# An antibody interface on tick salivary protein 15 Iric-2

The surface covered by this antibody Fv on salivary protein 15 Iric-2, from Ixodes ricinus, consists of two strands, the loop joining them, and nearby helix and loop segments. It mixes basic and acidic side chains with a few hydrophobic ones. All structures and binding outcomes described here came from computation, not measurement.

Target sequence: ASTGKNPVGDAPNGKKNNITFNFPPYVPNHHAFASSLWKLCEESTPKPEMKIVDSRTTYTRRINDLQVNFKDCTFLCKRRFDNVTLDLPKNTPCGPKNQTCENKDQCVPHIPGC

Starting design: VH: QVQLQESGPGLVKPSETLSLTCTVSGFSISLASIHWVRQAPGKGLEWLGVINDEGATNYNTPFTSRLTISVDTSKNQFSLKLSSVTAADTAVYYCARLEDETLLHWGQGTLVTVSS VL: EIVLTQSPDFQSVTPKEKVTITCRASQSVSSFLHWYQQKPDQSPKLLIKHVSTLHSGIPSRFSGSGSGTDFTLTINSLEAEDAATYYCQQNNRFPWTFGQGTKLEIK

Modelled complex:
Amino acid sequence: ASTGKNPVGDAPNGKKNNITFNFPPYVPNHHAFASSLWKLCEESTPKPEMKIVDSRTTYTRRINDLQVNFKDCTFLCKRRFDNVTLDLPKNTPCGPKNQTCENKDQCVPHIPGC
Amino acid sequence: QVQLQESGPGLVKPSETLSLTCTVSGFSISLASIHWVRQAPGKGLEWLGVINDEGATNYNTPFTSRLTISVDTSKNQFSLKLSSVTAADTAVYYCARLEDETLLHWGQGTLVTVSS
Amino acid sequence: EIVLTQSPDFQSVTPKEKVTITCRASQSVSSFLHWYQQKPDQSPKLLIKHVSTLHSGIPSRFSGSGSGTDFTLTINSLEAEDAATYYCQQNNRFPWTFGQGTKLEIK
Repeated sequence: ASTGKNPVGDAPNGKKNNITFNFPPYVPNHHAFASSLWKLCEESTPKPEMKIVDSRTTYTRRINDLQVNFKDCTFLCKRRFDNVTLDLPKNTPCGPKNQTCENKDQCVPHIPGC
Repeated sequence: QVQLQESGPGLVKPSETLSLTCTVSGFSISLASIHWVRQAPGKGLEWLGVINDEGATNYNTPFTSRLTISVDTSKNQFSLKLSSVTAADTAVYYCARLEDETLLHWGQGTLVTVSS
Repeated sequence: EIVLTQSPDFQSVTPKEKVTITCRASQSVSSFLHWYQQKPDQSPKLLIKHVSTLHSGIPSRFSGSGSGTDFTLTINSLEAEDAATYYCQQNNRFPWTFGQGTKLEIK
């Protein structure tokens, strides 16, 4: 089975480990999409006390393409000691017929392949 | 379906090391934060500590010298070791998976009795 | 360490009555306060997250309120199946802590 490795967006330099993402085909440019979600995850504010637990070590936040929910327009952001569910950008495609997350009622579920 | 199950010996002698395993399925262990919580018979819940996907840990203060939480990703297992146990360590031990900032998924718990 | 003190420790109640359980924190936990239900010989089960958000599948007779240091769990028409011990839990800062529990029995 494919590993649970993070999408390569945990390094913001734009270079990847050539990982294939499990996003639906209606999502354009899978690497750019993964990077945009990683950026939202990195910018999400953690609880202050959790940030102080060990300030000498850094933690690279991660996303998992298997944890993107195109029906609900959310994704999982993996932080150092917790997970948080964040909203997908409103312009995110969420179905094969030009549905976007602006109108979640029209979104369809996608079950990622392995 | 997310599942967690604790296992280990039900009886441990005083001064020895309590050793438990939490076997997981239904989620990627490399993205998990797993917490350990215990409950002495007839008592409340006590948070012991957490391990994240990179092996970093945070332990409740009374346990920092005796508690080790670890992960073996090749076996889909988390482990808890508590050294120098006494009768006060008799409890049901739970592992629980953090999801969306809460302890949403719990194992069934395993009773460990510390008795001479 | 943030100490959570629940009240009452124990309550025996008649079905269909309203039950209020309080949780007081020794310092602010903001909105990072959650409620769990534990029935005999079972693992804890999440009821309410972030003070007032019911977890999926939890009956609407359960509700939560409060902020900062003072929080309340309310059961608005107690059912026999609600006999259990209830815990508040904070994750605003490590170590995570639970209240001592409130045991509800049905008369």

Numbering is sequential along each chain. H: and L: mark the binder's heavy and light chains, and residues without a prefix belong to the target. Each variant was made from the working design, the best at that point, and compared with it.

## The third CDR loops

The variant H:D100L/L:F94L left predicted affinity about the same. Neither it nor the starting design could be placed reliably on the target, so there were no contacts to interpret, and the starting design was retained.

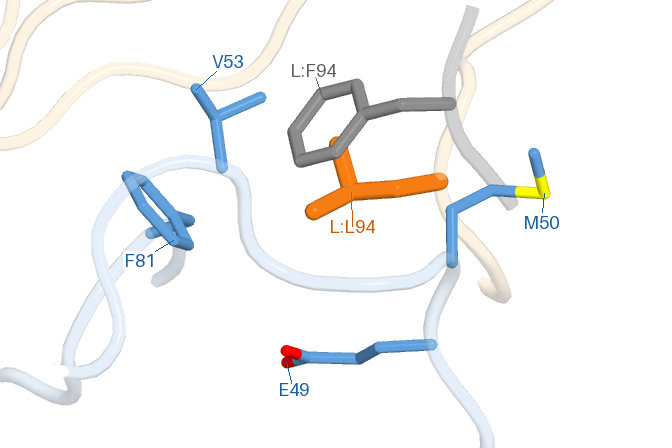
L:F94L is shown near target E49, M50 and F81, with the old side chain gray, the new one orange and target residues blue. Dashes in these pictures mark polar contacts in a single prediction; the text follows the consensus of the predictions, so the two can differ.

With H:L98S/H:E99L/H:D100N, predicted affinity increased greatly, and this became the working design. CDR-H3 now had a defined position. H:S98 hydrogen-bonded to D82 and the F81 backbone, while H:L99 lay against N83 and bonded to D82 through its own backbone. H:N100 paired backbones with N83, touched V84 and hydrogen-bonded to T85. Removing two negative charges may have eased the approach to acidic D82, though no single mutation can take the credit.

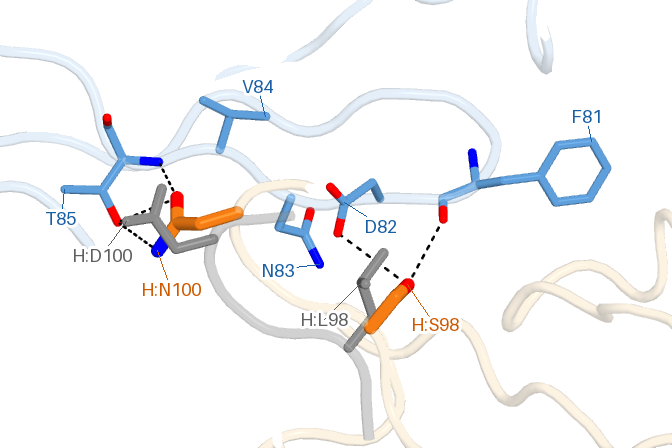
H:D100N and H:L98S are shown beside target F81 through T85.

## CDR-H1 and CDR-H2 around the strands and their loop

H:A56D was expected to enhance affinity and was carried forward. The alanine had only rested against F81. Aspartate kept that contact and added a salt bridge to R80, a pairing of opposite charges that plausibly explains the gain.

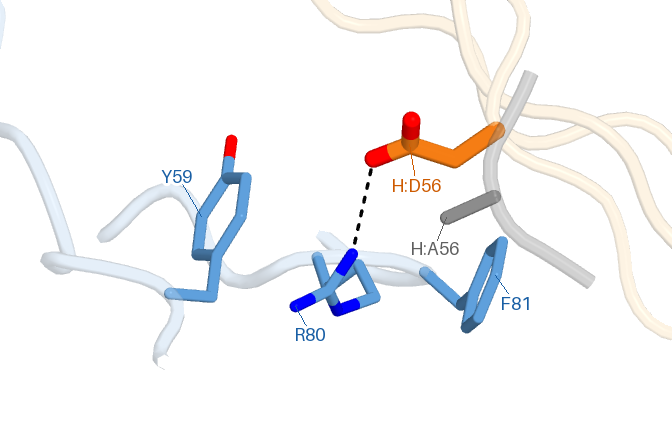
H:A56D is shown with target Y59, R80 and F81.

H:L31D/L:F94M ranked lower and was set aside. H:L31 had packed against L76 and N83. Aspartate kept the L76 contact and a backbone bond to N83, but traded the N83 packing for a hydrogen bond to N64. In CDR-L3, methionine preserved contact with F81 and also reached I52. Two hydrogen bonds to D82 disappeared elsewhere, which may have outweighed the additions.

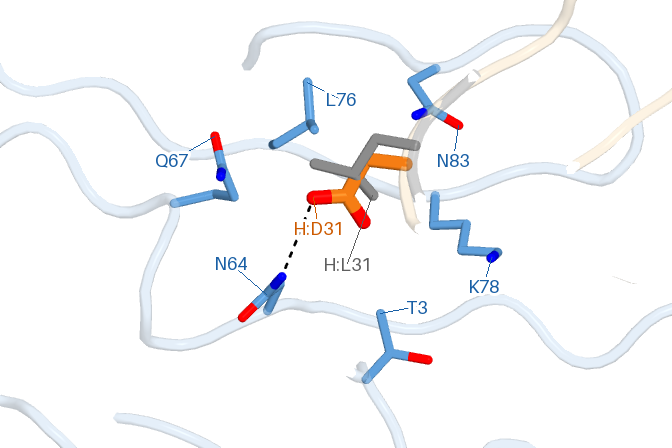
H:L31D is shown among target N64, L76 and N83.

Predicted affinity decreased with H:L31W/H:S98K/H:E101Q, which was not kept. Tryptophan spread over a wider patch than leucine, including D10, R62 and K78. H:K98 gained a salt bridge to E49 but lost the bond to D82 and sat near the like charge of K47. H:Q101 touched K47, giving up a salt bridge to R79 and a backbone bond to D82. The pose also shifted, making the cause hard to assign.

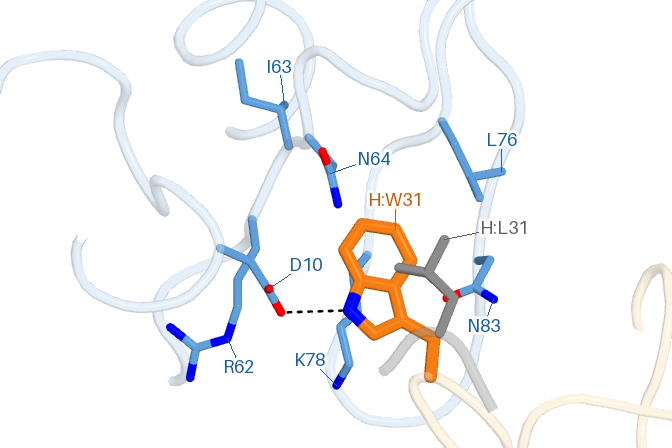
H:L31W is shown with target D10, R62, L76, K78 and N83.

H:S33N/H:N52D/H:D56A was predicted to destabilize the complex greatly and was discarded. The R80 salt bridge moved from H:D56 to H:D52, replacing the bond from H:N52 to the R80 backbone. H:N33 reached K78 and N83 but lost serine's bond to the D82 backbone. Keeping a charge pair was evidently not enough, perhaps because those backbone bonds had positioned the binder on the loop.

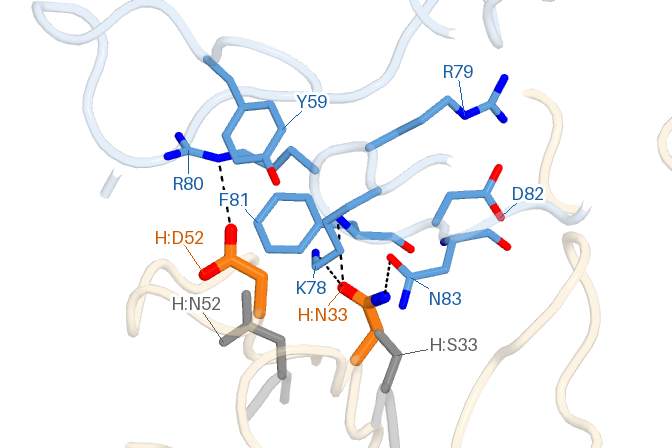
H:S33N and H:N52D are shown along target K78 through N83.

The single mutation H:V50W was expected to reduce affinity, so valine stayed. Valine had touched only F81, whereas tryptophan also reached I52 and R80 and bonded to the F81 backbone. However, the binder shifted, and CDR-H1 lost contacts with F81, D82 and N83. The large ring probably did not fit the existing arrangement.

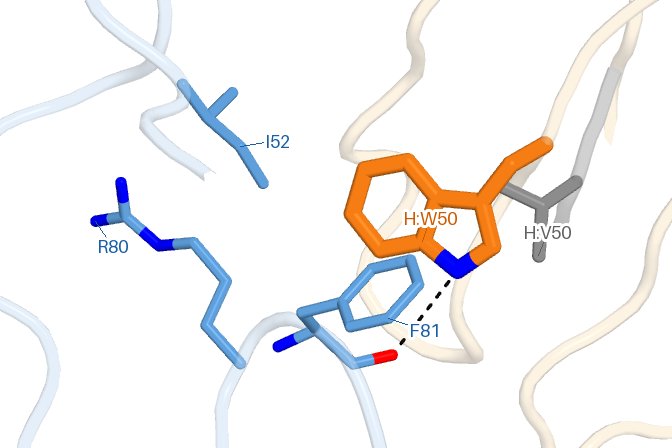
H:V50W is shown against target I52, R80 and F81.

## The heavy-chain loops around F81 and D82

H:S33V/H:S98R ranked slightly higher and became the working design. Valine gave up serine's hydrogen bonds to the target backbone and packed against F81 and D82. Arginine kept the bond to the F81 backbone and formed salt bridges with both E49 and D82, as its long, positive side chain allows. Losses elsewhere, including the bridge from H:E101 to R79, may have limited the gain.

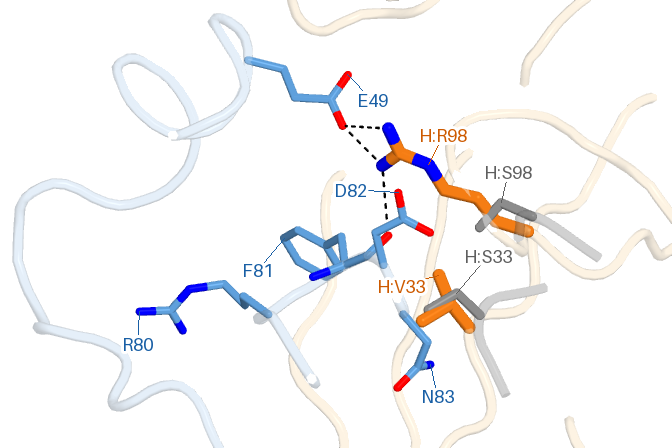
H:S98R and H:S33V are shown with target E49, F81 and D82.

Predicted affinity decreased sharply for H:L31K/H:N52W/H:E101S, and it was dropped. The original residues had contacted Q67 and N83, the R80 backbone, and K47 and D82, respectively. The variant had no dependable placement, so its contacts could not explain the result.

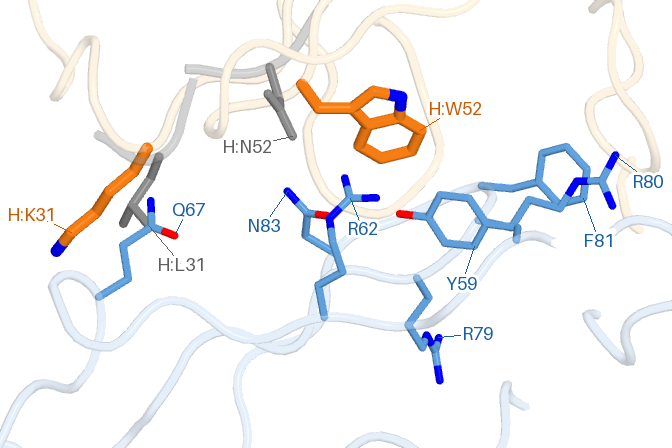
H:N52W and H:L31K are shown near target Q67, R80 and N83, with the old binder laid onto the new pose.

H:N52Y/H:R98Y ranked far lower and was not adopted. H:Y52 leaned on F81 without asparagine's bond to the R80 backbone. H:Y98 touched M50 and D82 but lacked arginine's salt bridges and hydrogen bond, and the pose moved. Every variant that replaced H:N52 fared much worse, which suggests that its bond mattered, although it was never mutated alone.

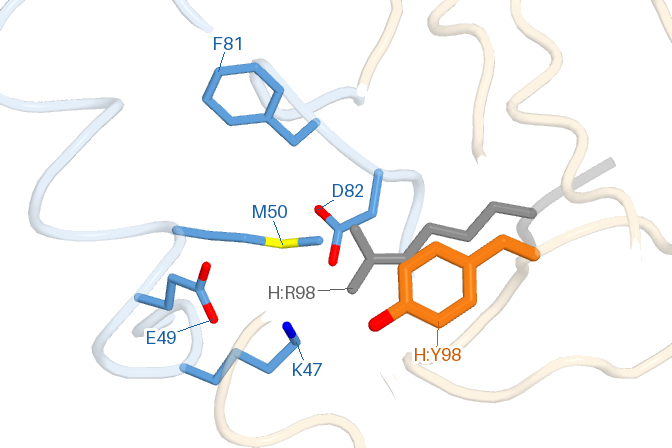
H:R98Y is shown among target E49, M50 and D82.

A slight decrease in predicted affinity followed H:D56S/H:N100E, leaving the working design in place. Serine still touched F81 but exchanged the R80 salt bridge for a hydrogen bond to target S55. Glutamate preserved asparagine's contacts from D82 to T85, so the missing bridge seems the likelier cause.

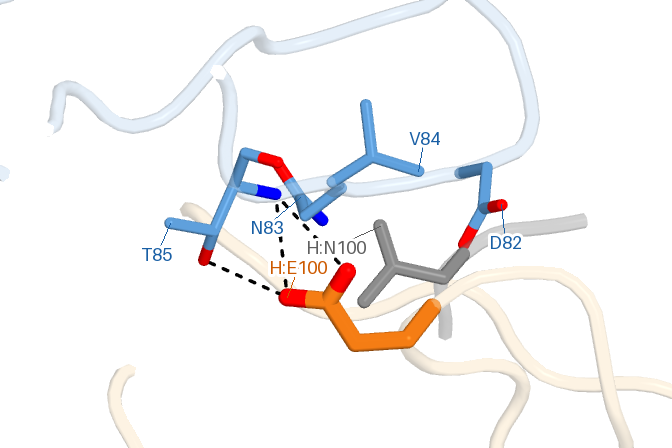
H:N100E is shown alongside target D82 through T85.

H:V33S/H:R98T ranked about level with the working design, which was retained. Serine recovered its bonds to the F81 and D82 backbones, while threonine kept only arginine's packing against D82. The restored bonds, with new ones near the target's N-terminus, may have offset the lost salt bridges.

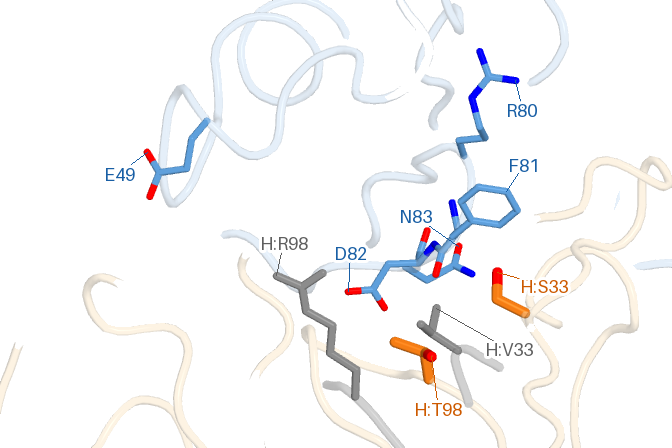
H:V33S and H:R98T are shown with target E49, F81 and D82.

## The helix and the rim of the site

H:R98T/H:E101D/L:W96Y made little difference to predicted affinity and was not kept. Threonine again lacked arginine's salt bridges. H:D101 maintained the bridge to K47 and the backbone bond to D82, but brought its charge close to that acidic residue. L:Y96 bonded to E49, as tryptophan had, and also to K47, possibly compensating.

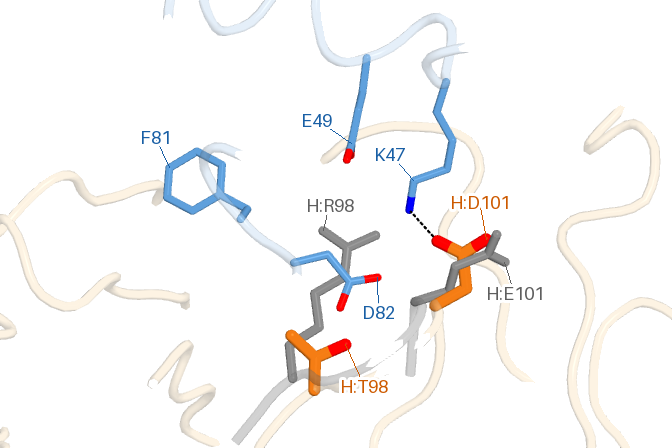
H:R98T and H:E101D are shown near target K47, E49 and D82.

Predicted affinity was essentially unchanged by H:T57W, so threonine remained. It had only grazed F81, whereas tryptophan lay along target S2 through N6 and hydrogen-bonded to G4 and N6. Meanwhile, H:D56 lost its bridge to R80. Chain ends are often flexible, so this added contact may have been worth less than its extent suggested.

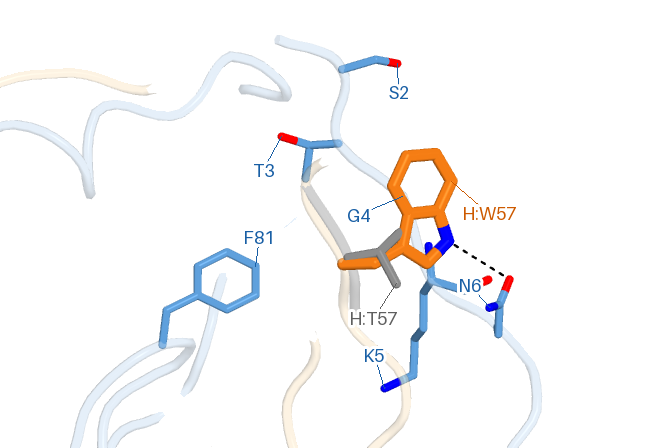
H:T57W is shown with target S2 through N6 and F81, with the old binder laid onto the new pose.

H:L31F/L:N92F was predicted to destabilize the complex and was set aside. H:F31 kept leucine's contacts and added N64, L76 and K78. L:F92 rested on P48 in the helix but lost the backbone pairing with E49, and H:R98 lost its bridge to E49 too. Looser contact with the helix may have outweighed the extra packing.

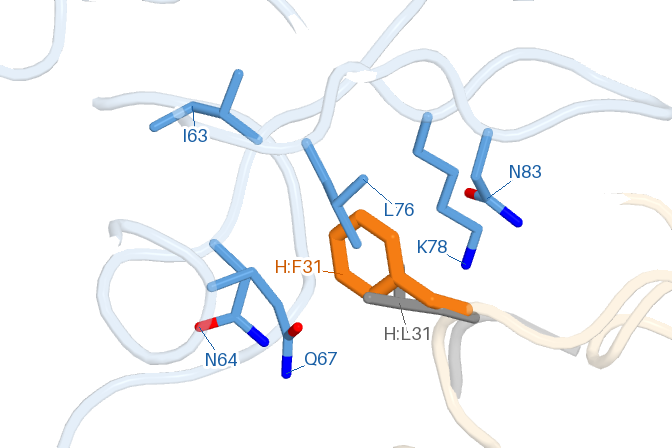
H:L31F is shown among target N64, Q67, L76, K78 and N83.

## CDR-H3 and its neighbours at D82 and N83

H:V33N/H:N58A/H:L99Q was expected to reduce affinity and was not carried forward. H:N33 kept valine's contacts and added a bond to the D82 backbone. H:A58 touched M50, where asparagine had only brushed F81, and H:Q99 replaced leucine's packing on N83 with a bond to its backbone. These contacts do not readily explain the decline, though polar groups pay a cost for leaving water.

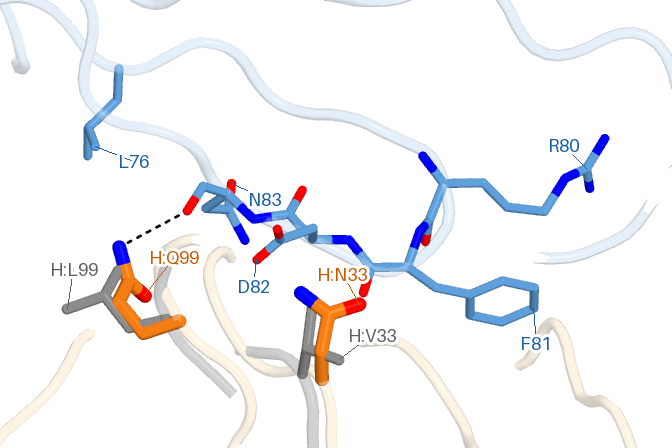
H:V33N and H:L99Q are shown beside target F81, D82 and N83.

H:R98T/H:E101S ranked about the same, and the working design stood. Threonine kept only the packing against D82. Serine lost the bridge to K47, retained the backbone bond to D82 and added a side-chain bond to it. The salt bridges at these two positions therefore appeared dispensable.

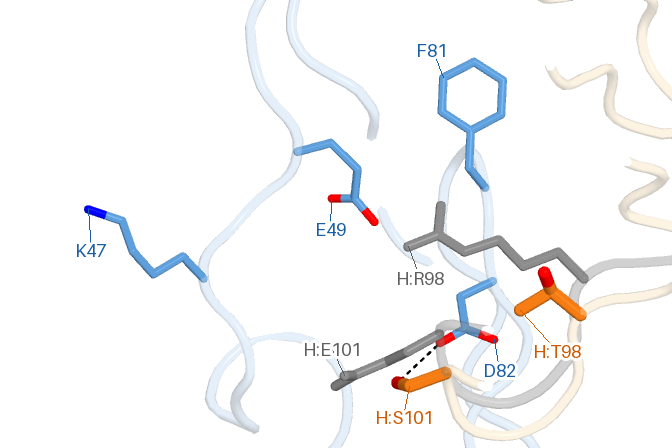
H:R98T and H:E101S are shown with target K47, E49 and D82.

## The whole interface

The best design overall carried H:S33V/H:A56D/H:L98R/H:E99L/H:D100N. It ranked far higher than the start, and its interface was predicted with moderate confidence.

Final design: VH: QVQLQESGPGLVKPSETLSLTCTVSGFSISLAVIHWVRQAPGKGLEWLGVINDEGDTNYNTPFTSRLTISVDTSKNQFSLKLSSVTAADTAVYYCARRLNETLLHWGQGTLVTVSS VL: EIVLTQSPDFQSVTPKEKVTITCRASQSVSSFLHWYQQKPDQSPKLLIKHVSTLHSGIPSRFSGSGSGTDFTLTINSLEAEDAATYYCQQNNRFPWTFGQGTKLEIK

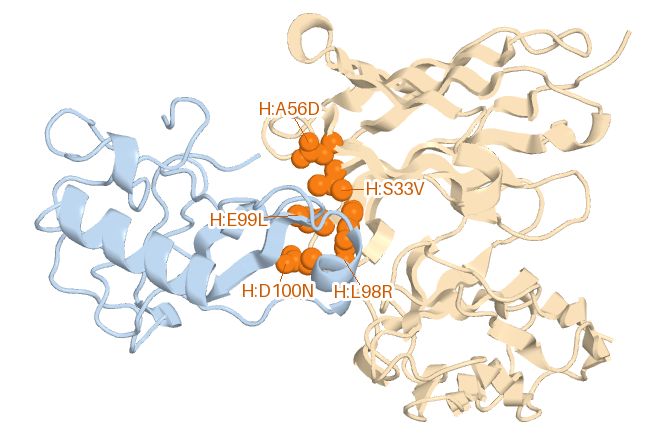
The final complex is shown with the target pale blue, the binder pale orange and side chains that differ from the start as orange spheres.

The predictions favor a binder that follows the target's backbone from R80 to T85 and surrounds F81. In CDR-H3, that meant hydrophobic H:L99 against N83 and polar H:N100 along the strand. In CDR-H2, it meant small, neutral H:N52 at the R80 backbone and acidic H:D56 at the R80 side chain, the only gain traced to a single mutation. Compact H:V33 and H:V50 flanked F81, together with aromatic L:F94.

Around this core, acidic H:D53 and H:E54 met K78 and R62, although neither was varied, and L:N92 and L:W96 hydrogen-bonded to E49. H:R98 suited E49 and D82, but variants with threonine there ranked similarly, including those with aspartate or serine in place of H:E101.

The predictions argue against tryptophan in place of H:V50 and, less certainly because the mutations came in groups, against replacing H:N52 or H:L31 or putting asparagine in place of H:V33. Large aromatic side chains often touched more of the target without raising predicted affinity, so the favored approach is to preserve the fit around F81 and the charge pair with R80.